Target, a bacterial cytokinin riboside 5'-monophosphate phosphoribohydrolase: MSLVTVGAELLSAKERLQNFKNNVTIFGSARIQESDPIYTDAYRLGKELSNAGYNVFTGGGPGIMSASNKGSYEGKSKSIGLNIELPNEQSSNPYLDENITFNYFFSRKVMLVKYSSACIYFPGGYGTADELMEVLTLMQTRKMNKVPIILYDSKFWSSLLSWIEQTVDKSYVNREHFELIKVVDSIEEIMTIVESEVCL

Starting nanobody: EVQLVESGGGQVETGGSLRLSCQASGSLGPLIKVAWFRQRPGKEREFVATITFLGSSITYGSSVKGRFTISRDNAKSTVYLQMNSLKPEDTAVYYCYAVYENHESWGQGTQVTVSS

Here is the predicted structure of the unmutated complex.
């Protein structure tokens, strides 16, 4: 890994992304099939966000990312994918107005949130949880501006939220660090939060 | 499993007020969130208000924001929905919904009727 190559990759991404405003980043499982109702939810959200004037950022891959990008692509605003280059594998979904390919996961991880005005987390695995914990840590330590953090599907996230409550109860973190967390079960709730917190 | 019992529904004139109650069968402490949903005649169930206990986060549906207030009383294990400035379009069955670790519960619903 070359530090010069990493720096060049970050600067190139900055040049392409810095002028996109009012961006909403959507995270979720890469494994969700089109037949899953949650795919339909992500697609509808992407379309409603785009038609309301918000750009949609994802990791550019399949599943929730593809659904969200497809909805946004069909709407009035921009659909953006921040992809990862993988040997012997095509990771990009076909629903992108802008596609930026990273060689390094950590560069992609940084850029997924750097220009985001809101972060939305659909059900997912370790990668989705990793992105959530990164944003919580960055906001707790004031290394990122406070933005709404929206967890979609309260039952799915319930065990994680119970664990977070334990960390507060034991004073490992302060309760006010989580005042921006919204737990929702409908697209209408998401749109209400985004439109009130991310003014165009 | 947590059981939820709604009460406080009824008939009221346009511009009036009602207070709905959702009493949980145990302490509110294990709950992650409590929400109110409603189903208007011939419509799908829609979001009304949510209180998330972590971070004390409250969210209202756009049609009720400024008129409805969600609150809780831990001693009574109860979540309230104060509904002011009621309109005929607020006529619906109102449902209480709670989430706790790996579980969810719905109440049976309470009818609210707002007359012209």
């Amino acid at each position: 890994m070359s530090l010069v190559t990493v720096g060049a990759e970050l600067l190139s991404a900055k040049e392409r992304l810095q002028n996109f405003k009012n961006n909403v980043t959507i995270f979720g499982s890469a494994r969700i099939q089109e037949s899953d109702p949650i795919y339909t939810d992500a697609y509808r959200l992407g379309k409603e966000l785009s038609n309301a004037g918000y750009n949609v950022f994802t990791g550019g891959g399949p599943g929730i990312m593809s659904a969200s990008n497809k909805g946004s692509y069909e709407g009035k605003s921009k659909s953006i994918g921040l992809n990862i280059e993988l040997p012997n594998e095509q990771s990009s979904n076909p629903y992108l107005d802008e596609n930026i390919t990273f060689n390094y996961f950590f560069s992609r991880k940084v850029m997924l949130v750097k220009y985001s005005s809101a972060c939305i987390y659909f059900p997912g695995g370790y990668g989705t949880a990793d992105e959530l914990m990164e944003v919580l840590t960055l906001m707790q330590t004031r290394k990122m501006n406070k933005v709404p953090i929206i967890l979609y599907d309260s039952k799915f996230w319930s065990s994680l939220l119970s664990w977070i409550e334990q960390t507060v109860d034991k004073s490992y973190v302060n309760r006010e660090h989580f005042e921006l967390i919204k737990v929702v079960d409908s697209i209408e709730e998401i749109m209400t939060i985004v439109e009130s917190e991310v003014c165009l | 499993e947590v059981q939820l019992v709604e009460s406080g529904g009824g008939q009221v004139e346009t511009g009036g007020s009602l207070r709905l109650s959702c009493q949980a069968s145990g302490s509110l402490g294990p709950l992650i969130k409590v929400a109110w949903f409603r189903q208007r005649p011939g419509k799908e169930r829609e979001f009304v208000a949510t209180i998330t206990f972590l971070g004390s986060s409250i969210t209202y549906g756009s049609s009720v924001k400024g008129r409805f207030t969600i609150s809780r009383d831990n001693a009574k294990s109860t979540v309230y929905l104060q509904m002011n400035s009621l309109k005929p379009e607020d006529t619906a069955v109102y449902y209480c919904y709670a989430v706790y670790e790996n579980h969810e519960s719905w109440g049976q619903g309470t009818q609210v009727t707002v007359s012209s």

The site centres on the target's I181–V184 strand, with adjoining loops at E179–L180 and D185–S186. Helices contribute residues from S154 to E165, R175, F178, and several from E188 to I193. Numbering runs sequentially along each chain, with no antibody scheme. Every structure and binding effect described here is a computational prediction, not a measurement.

Q: How is the variant with Y97->V, in the nanobody's CDR3, predicted to bind compared with the starting design?

A: It is predicted to bind far more weakly, and is set aside. Y97 only grazes the target's S154 and D185, and the valine variant has no reliable binding position. Such light contacts do not explain the loss, though the ring may support the nanobody's own structure.

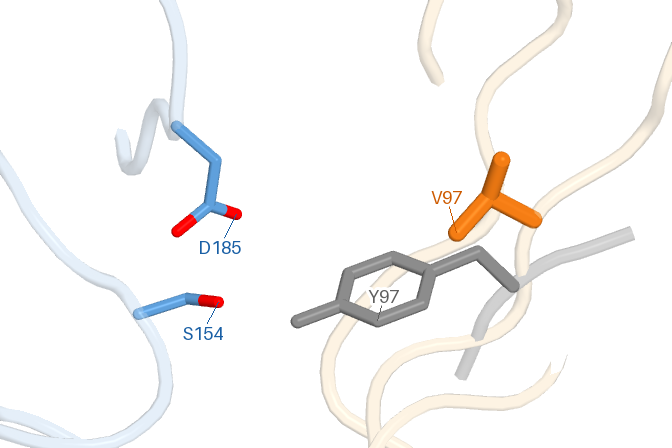
Y97->V beside target S154 and D185, with the old side chain gray, the new one orange and target residues blue. The close-ups each come from a single predicted structure, whose polar contacts are dashed; only those that persist from model to model count as bonds in the text.

Q: Does predicted binding rise after V99->H in CDR3?

A: No, it falls steeply, and valine stays. V99 rests against the target's S154, whereas the histidine variant cannot be placed with confidence. A larger, more polar ring may not fit beside this helix.

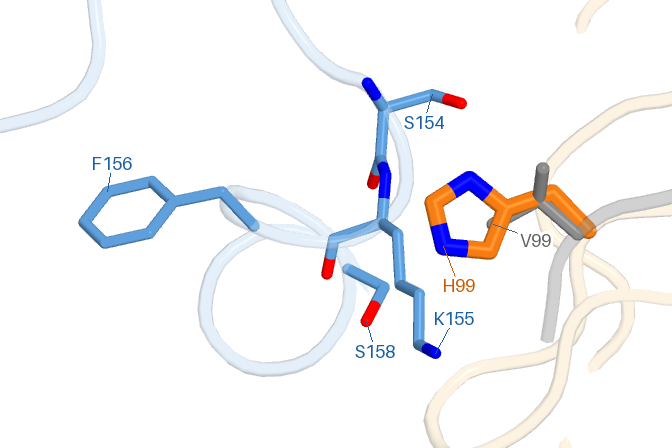
V99->H overlaid on the earlier design's pose, with target S154, K155, F156 and S158.

Q: Can Y97->K in CDR3 be regarded as beneficial for engaging the target?

A: No, it is predicted to be highly detrimental, and is dropped. Lysine could in principle pair with the target's D185, which tyrosine brushes, but no dependable complex emerges. With valine also faring badly, the aromatic ring seems to matter more than its contacts suggest.

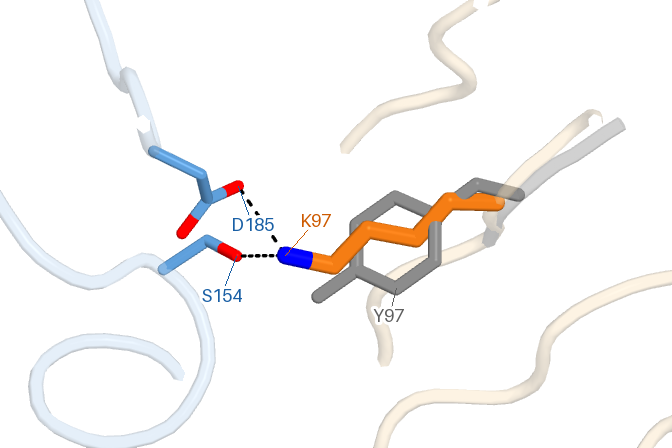
Y97->K near target S154 and D185.

Q: How does modelled binding with T52->I in CDR2 compare with that of the starting design?

A: It is tighter, and this becomes the best design so far. Both residues lie against the target's V183, but isoleucine replaces a hydroxyl with more hydrocarbon, probably a better match for valine. Elsewhere, the nanobody's K33 gains a hydrogen bond to target S154, and its E101 gains one to target S162.

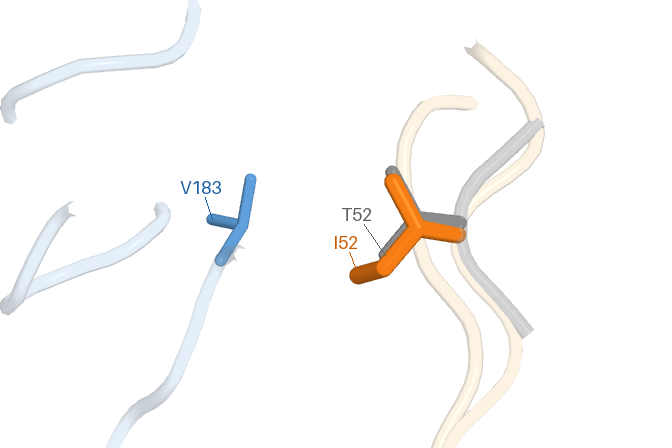
T52->I next to target V183.

Q: Is binding expected to rise after I32->N in CDR1?

A: No, it falls sharply, so isoleucine remains. I32 nestles against S158 and L161 on a target helix, while the asparagine variant finds no trustworthy pose. A polar amide is probably a poor partner for that leucine.

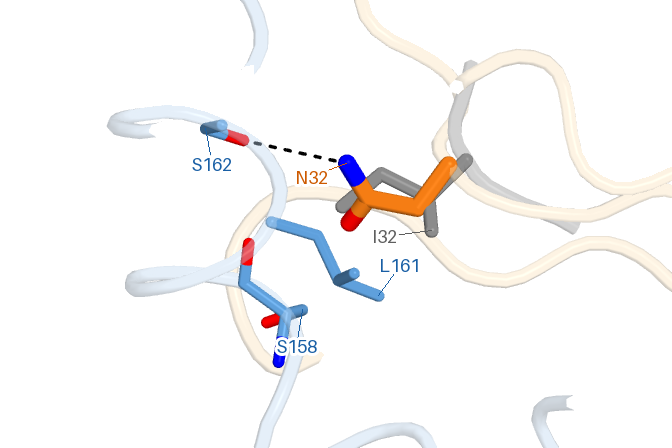
I32->N with target S158, L161 and S162.

Q: Does L54->D in CDR2 benefit engagement of the target?

A: No, it is predicted to do great harm, and is discarded. L54 contacts the target's I164, E165 and F178; with aspartate, the binding position becomes uncertain. The likely cost is pressing a negative charge against two hydrophobic side chains and another acid.

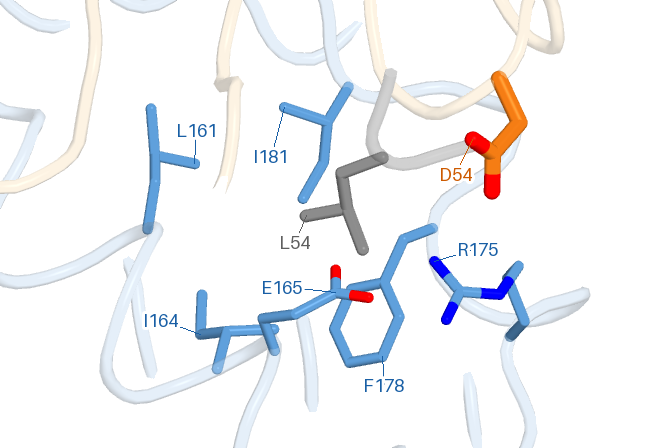
L54->D superimposed on the earlier design's pose, with target L161, I164, E165, R175, F178 and I181.

Q: How is the variant with N102->D in CDR3 expected to bind relative to the best design so far?

A: Far more weakly, so asparagine is retained. N102 hydrogen-bonds to the target's S159 and, through its backbone, to S158. The aspartate variant yields no convincing complex. Since the two residues are nearly the same shape, the added charge, next to the nanobody's own E101, is a plausible cause.

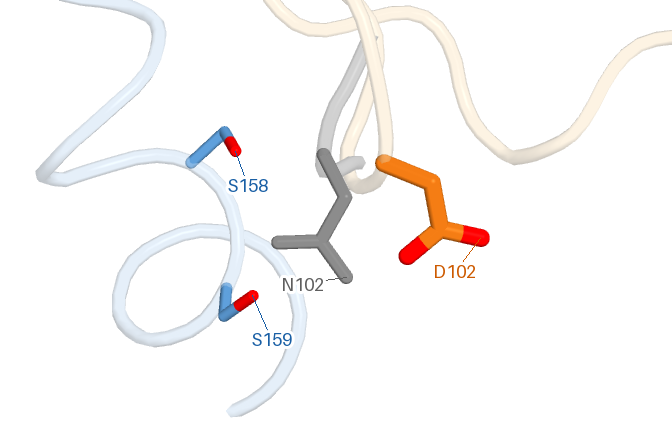
N102->D laid over the earlier design's pose, with target S158 and S159.

Q: Does computed binding rise after E104->D in CDR3?

A: No, it stays about flat, and the substitution is not adopted. E104 leans against the target's K155, and the shorter aspartate forms a salt bridge with it. The bridge may merely make up for lost packing, as charge pairs near solvent often add little.

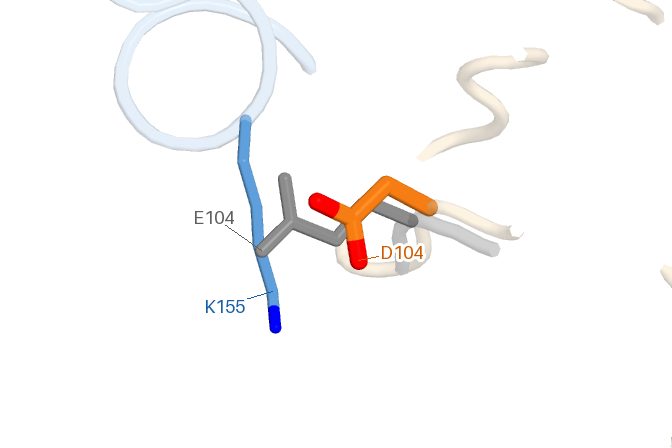
E104->D beside target K155.

Q: Can I32->F in CDR1 be counted as beneficial?

A: No, it is strongly detrimental in the prediction, and is left behind. Isoleucine's fit against target S158 and L161 gives way to an unresolved pose. Phenylalanine is hydrophobic but bulky, so this and the asparagine result suggest that the position needs both nonpolar character and a suitable shape.

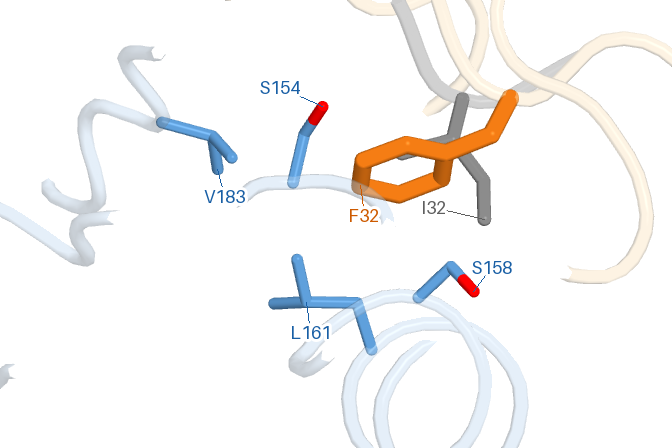
I32->F among target S154, S158, L161 and V183.

Q: How does the variant with K33->R in CDR1 compare with the best design so far?

A: It is predicted to bind more tightly, and is carried forward. Arginine keeps lysine's salt bridges to target D185 and E189 and its hydrogen bond to the V183 backbone. It gives up the bond to S154 but adds packing against V183 and V184, so its broader side chain probably covers the strand better. The nanobody's F53 also gains contact with target E165, while its T50 loses a hydrogen bond to E189.

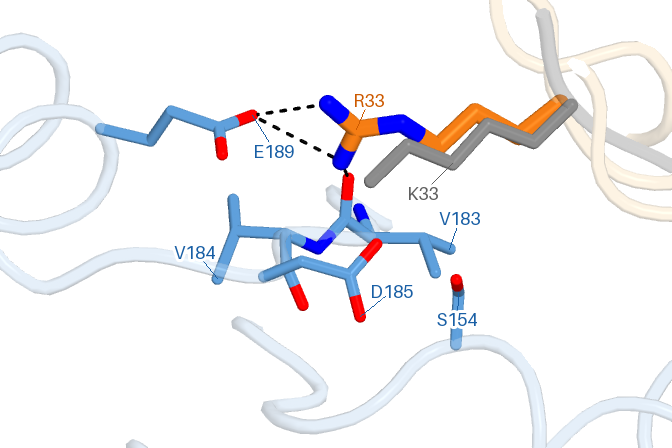
K33->R with target S154, V183, V184, D185 and E189.

Q: Does modelled binding rise after G55->N in CDR2?

A: Yes, it rises, making this the best design so far. Glycine merely skims the target's R175, F178 and E179. Asparagine lies against E179 and hydrogen-bonds to the backbone of F178, E179 and I181. Its amide appears to satisfy exposed backbone groups, outweighing the loss of the contact between nanobody F53 and target E165.

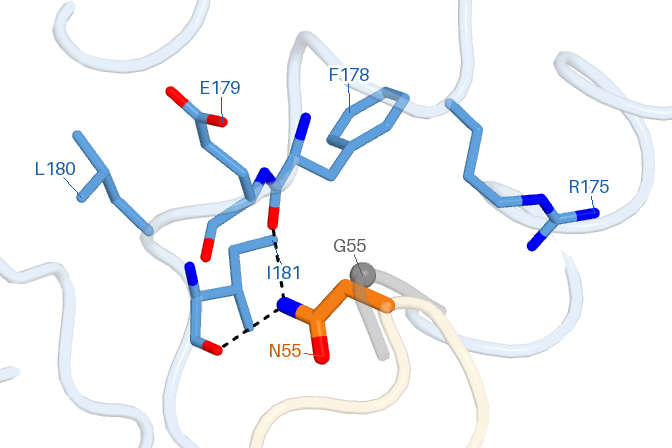
G55->N with target R175, F178, E179, L180 and I181.

Q: Is R33->V in CDR1 beneficial for engaging the target?

A: No, it is predicted to be detrimental, so arginine stays. Valine touches target S154 and V183 but forfeits the salt bridges to D185 and E189, and framework residue F47 loses a backbone hydrogen bond to target E188. New contacts from the nanobody's T50, I52 and T59 do not compensate, suggesting that this acidic patch favors a positive partner.

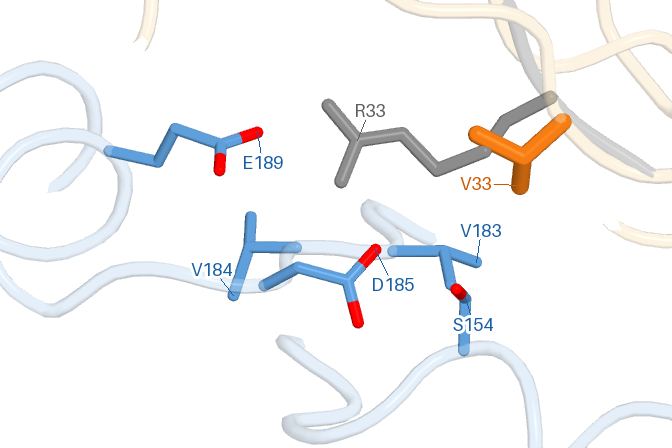
R33->V with target S154, V183, V184, D185 and E189.

Q: How is the variant with N55->Q in CDR2 predicted to bind relative to the best design so far?

A: Much more weakly, and asparagine is kept. Glutamine still bonds to the target backbone at F178 and I181, but no longer at E179. Its extra carbon may displace neighboring residues: the nanobody's L54 trades target I164 for L161, and its I32 loses contact with L161.

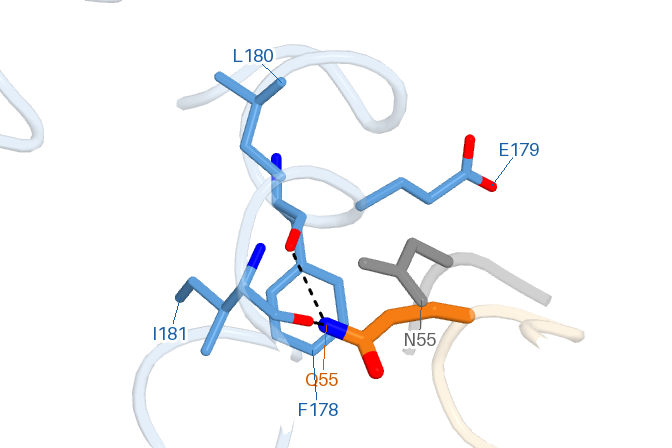
N55->Q with target F178, E179, L180 and I181.

Q: Does predicted binding rise after N102->P in CDR3?

A: No, it is essentially unchanged, and proline is not taken up. The hydrogen bonds to target S158 and S159 vanish, leaving only glancing contact with K155 and S158. Nanobody E101 also loses its bond to target S162, but new contacts, including a hydrogen bond from nanobody Y97 to target S154, may offset this. Asparagine's bonds thus look dispensable, which fits charge being the trouble with aspartate.

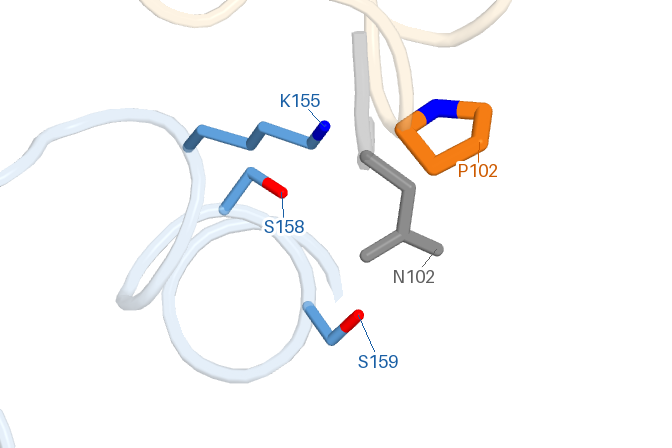
N102->P near target K155, S158 and S159.

Q: Can T59->D in CDR2 be regarded as beneficial?

A: No, it is predicted to be largely inconsequential, and threonine remains. T59 scarcely reaches the target's K182, T192 and I193, whereas aspartate settles against K182 in a salt bridge. The cost of stripping water from both charges may cancel the gain.

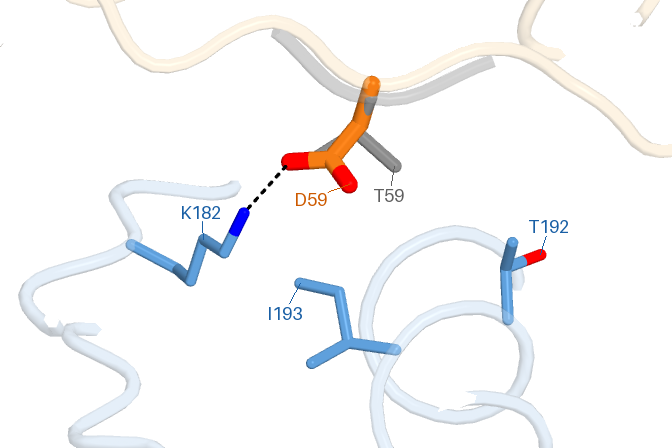
T59->D with target K182, T192 and I193.

The best design overall carries T52->I, K33->R and G55->N, and is predicted to bind far better than the start, with a confidently modelled interface: EVQLVESGGGQVETGGSLRLSCQASGSLGPLIRVAWFRQRPGKEREFVATIIFLNSSITYGSSVKGRFTISRDNAKSTVYLQMNSLKPEDTAVYYCYAVYENHESWGQGTQVTVSS

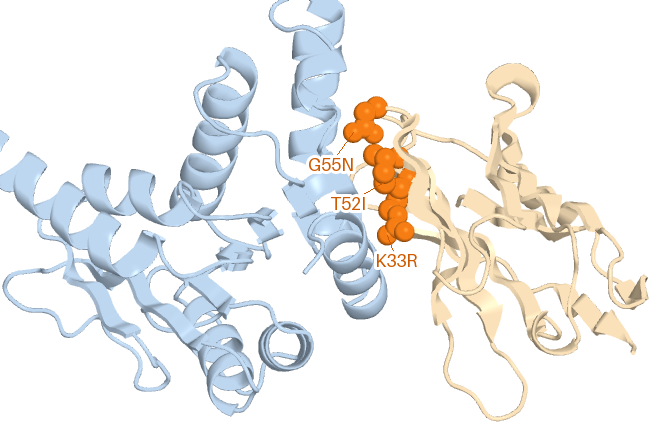
The whole final complex, with the target pale blue, the nanobody pale orange and the side chains that differ from the start as orange spheres.

For this target, the predictions favor aliphatic side chains at three nanobody positions: I32 against target L161, I52 against V183, and L54 against I164 and F178. Position 33 prefers a long positive side chain, best arginine among those tried, to reach target D185 and E189. Position 55 prefers asparagine's short amide for the target backbone from F178 to I181. Y97 and V99, near target S154, are best preserved.

The predictions disfavor aspartate at nanobody positions 54 and 102, asparagine or phenylalanine at 32, valine at 33, glutamine at 55, valine or lysine at 97, and histidine at 99. Proline is tolerated at 102, and new salt bridges to the target's K155 or K182 bring no clear predicted gain.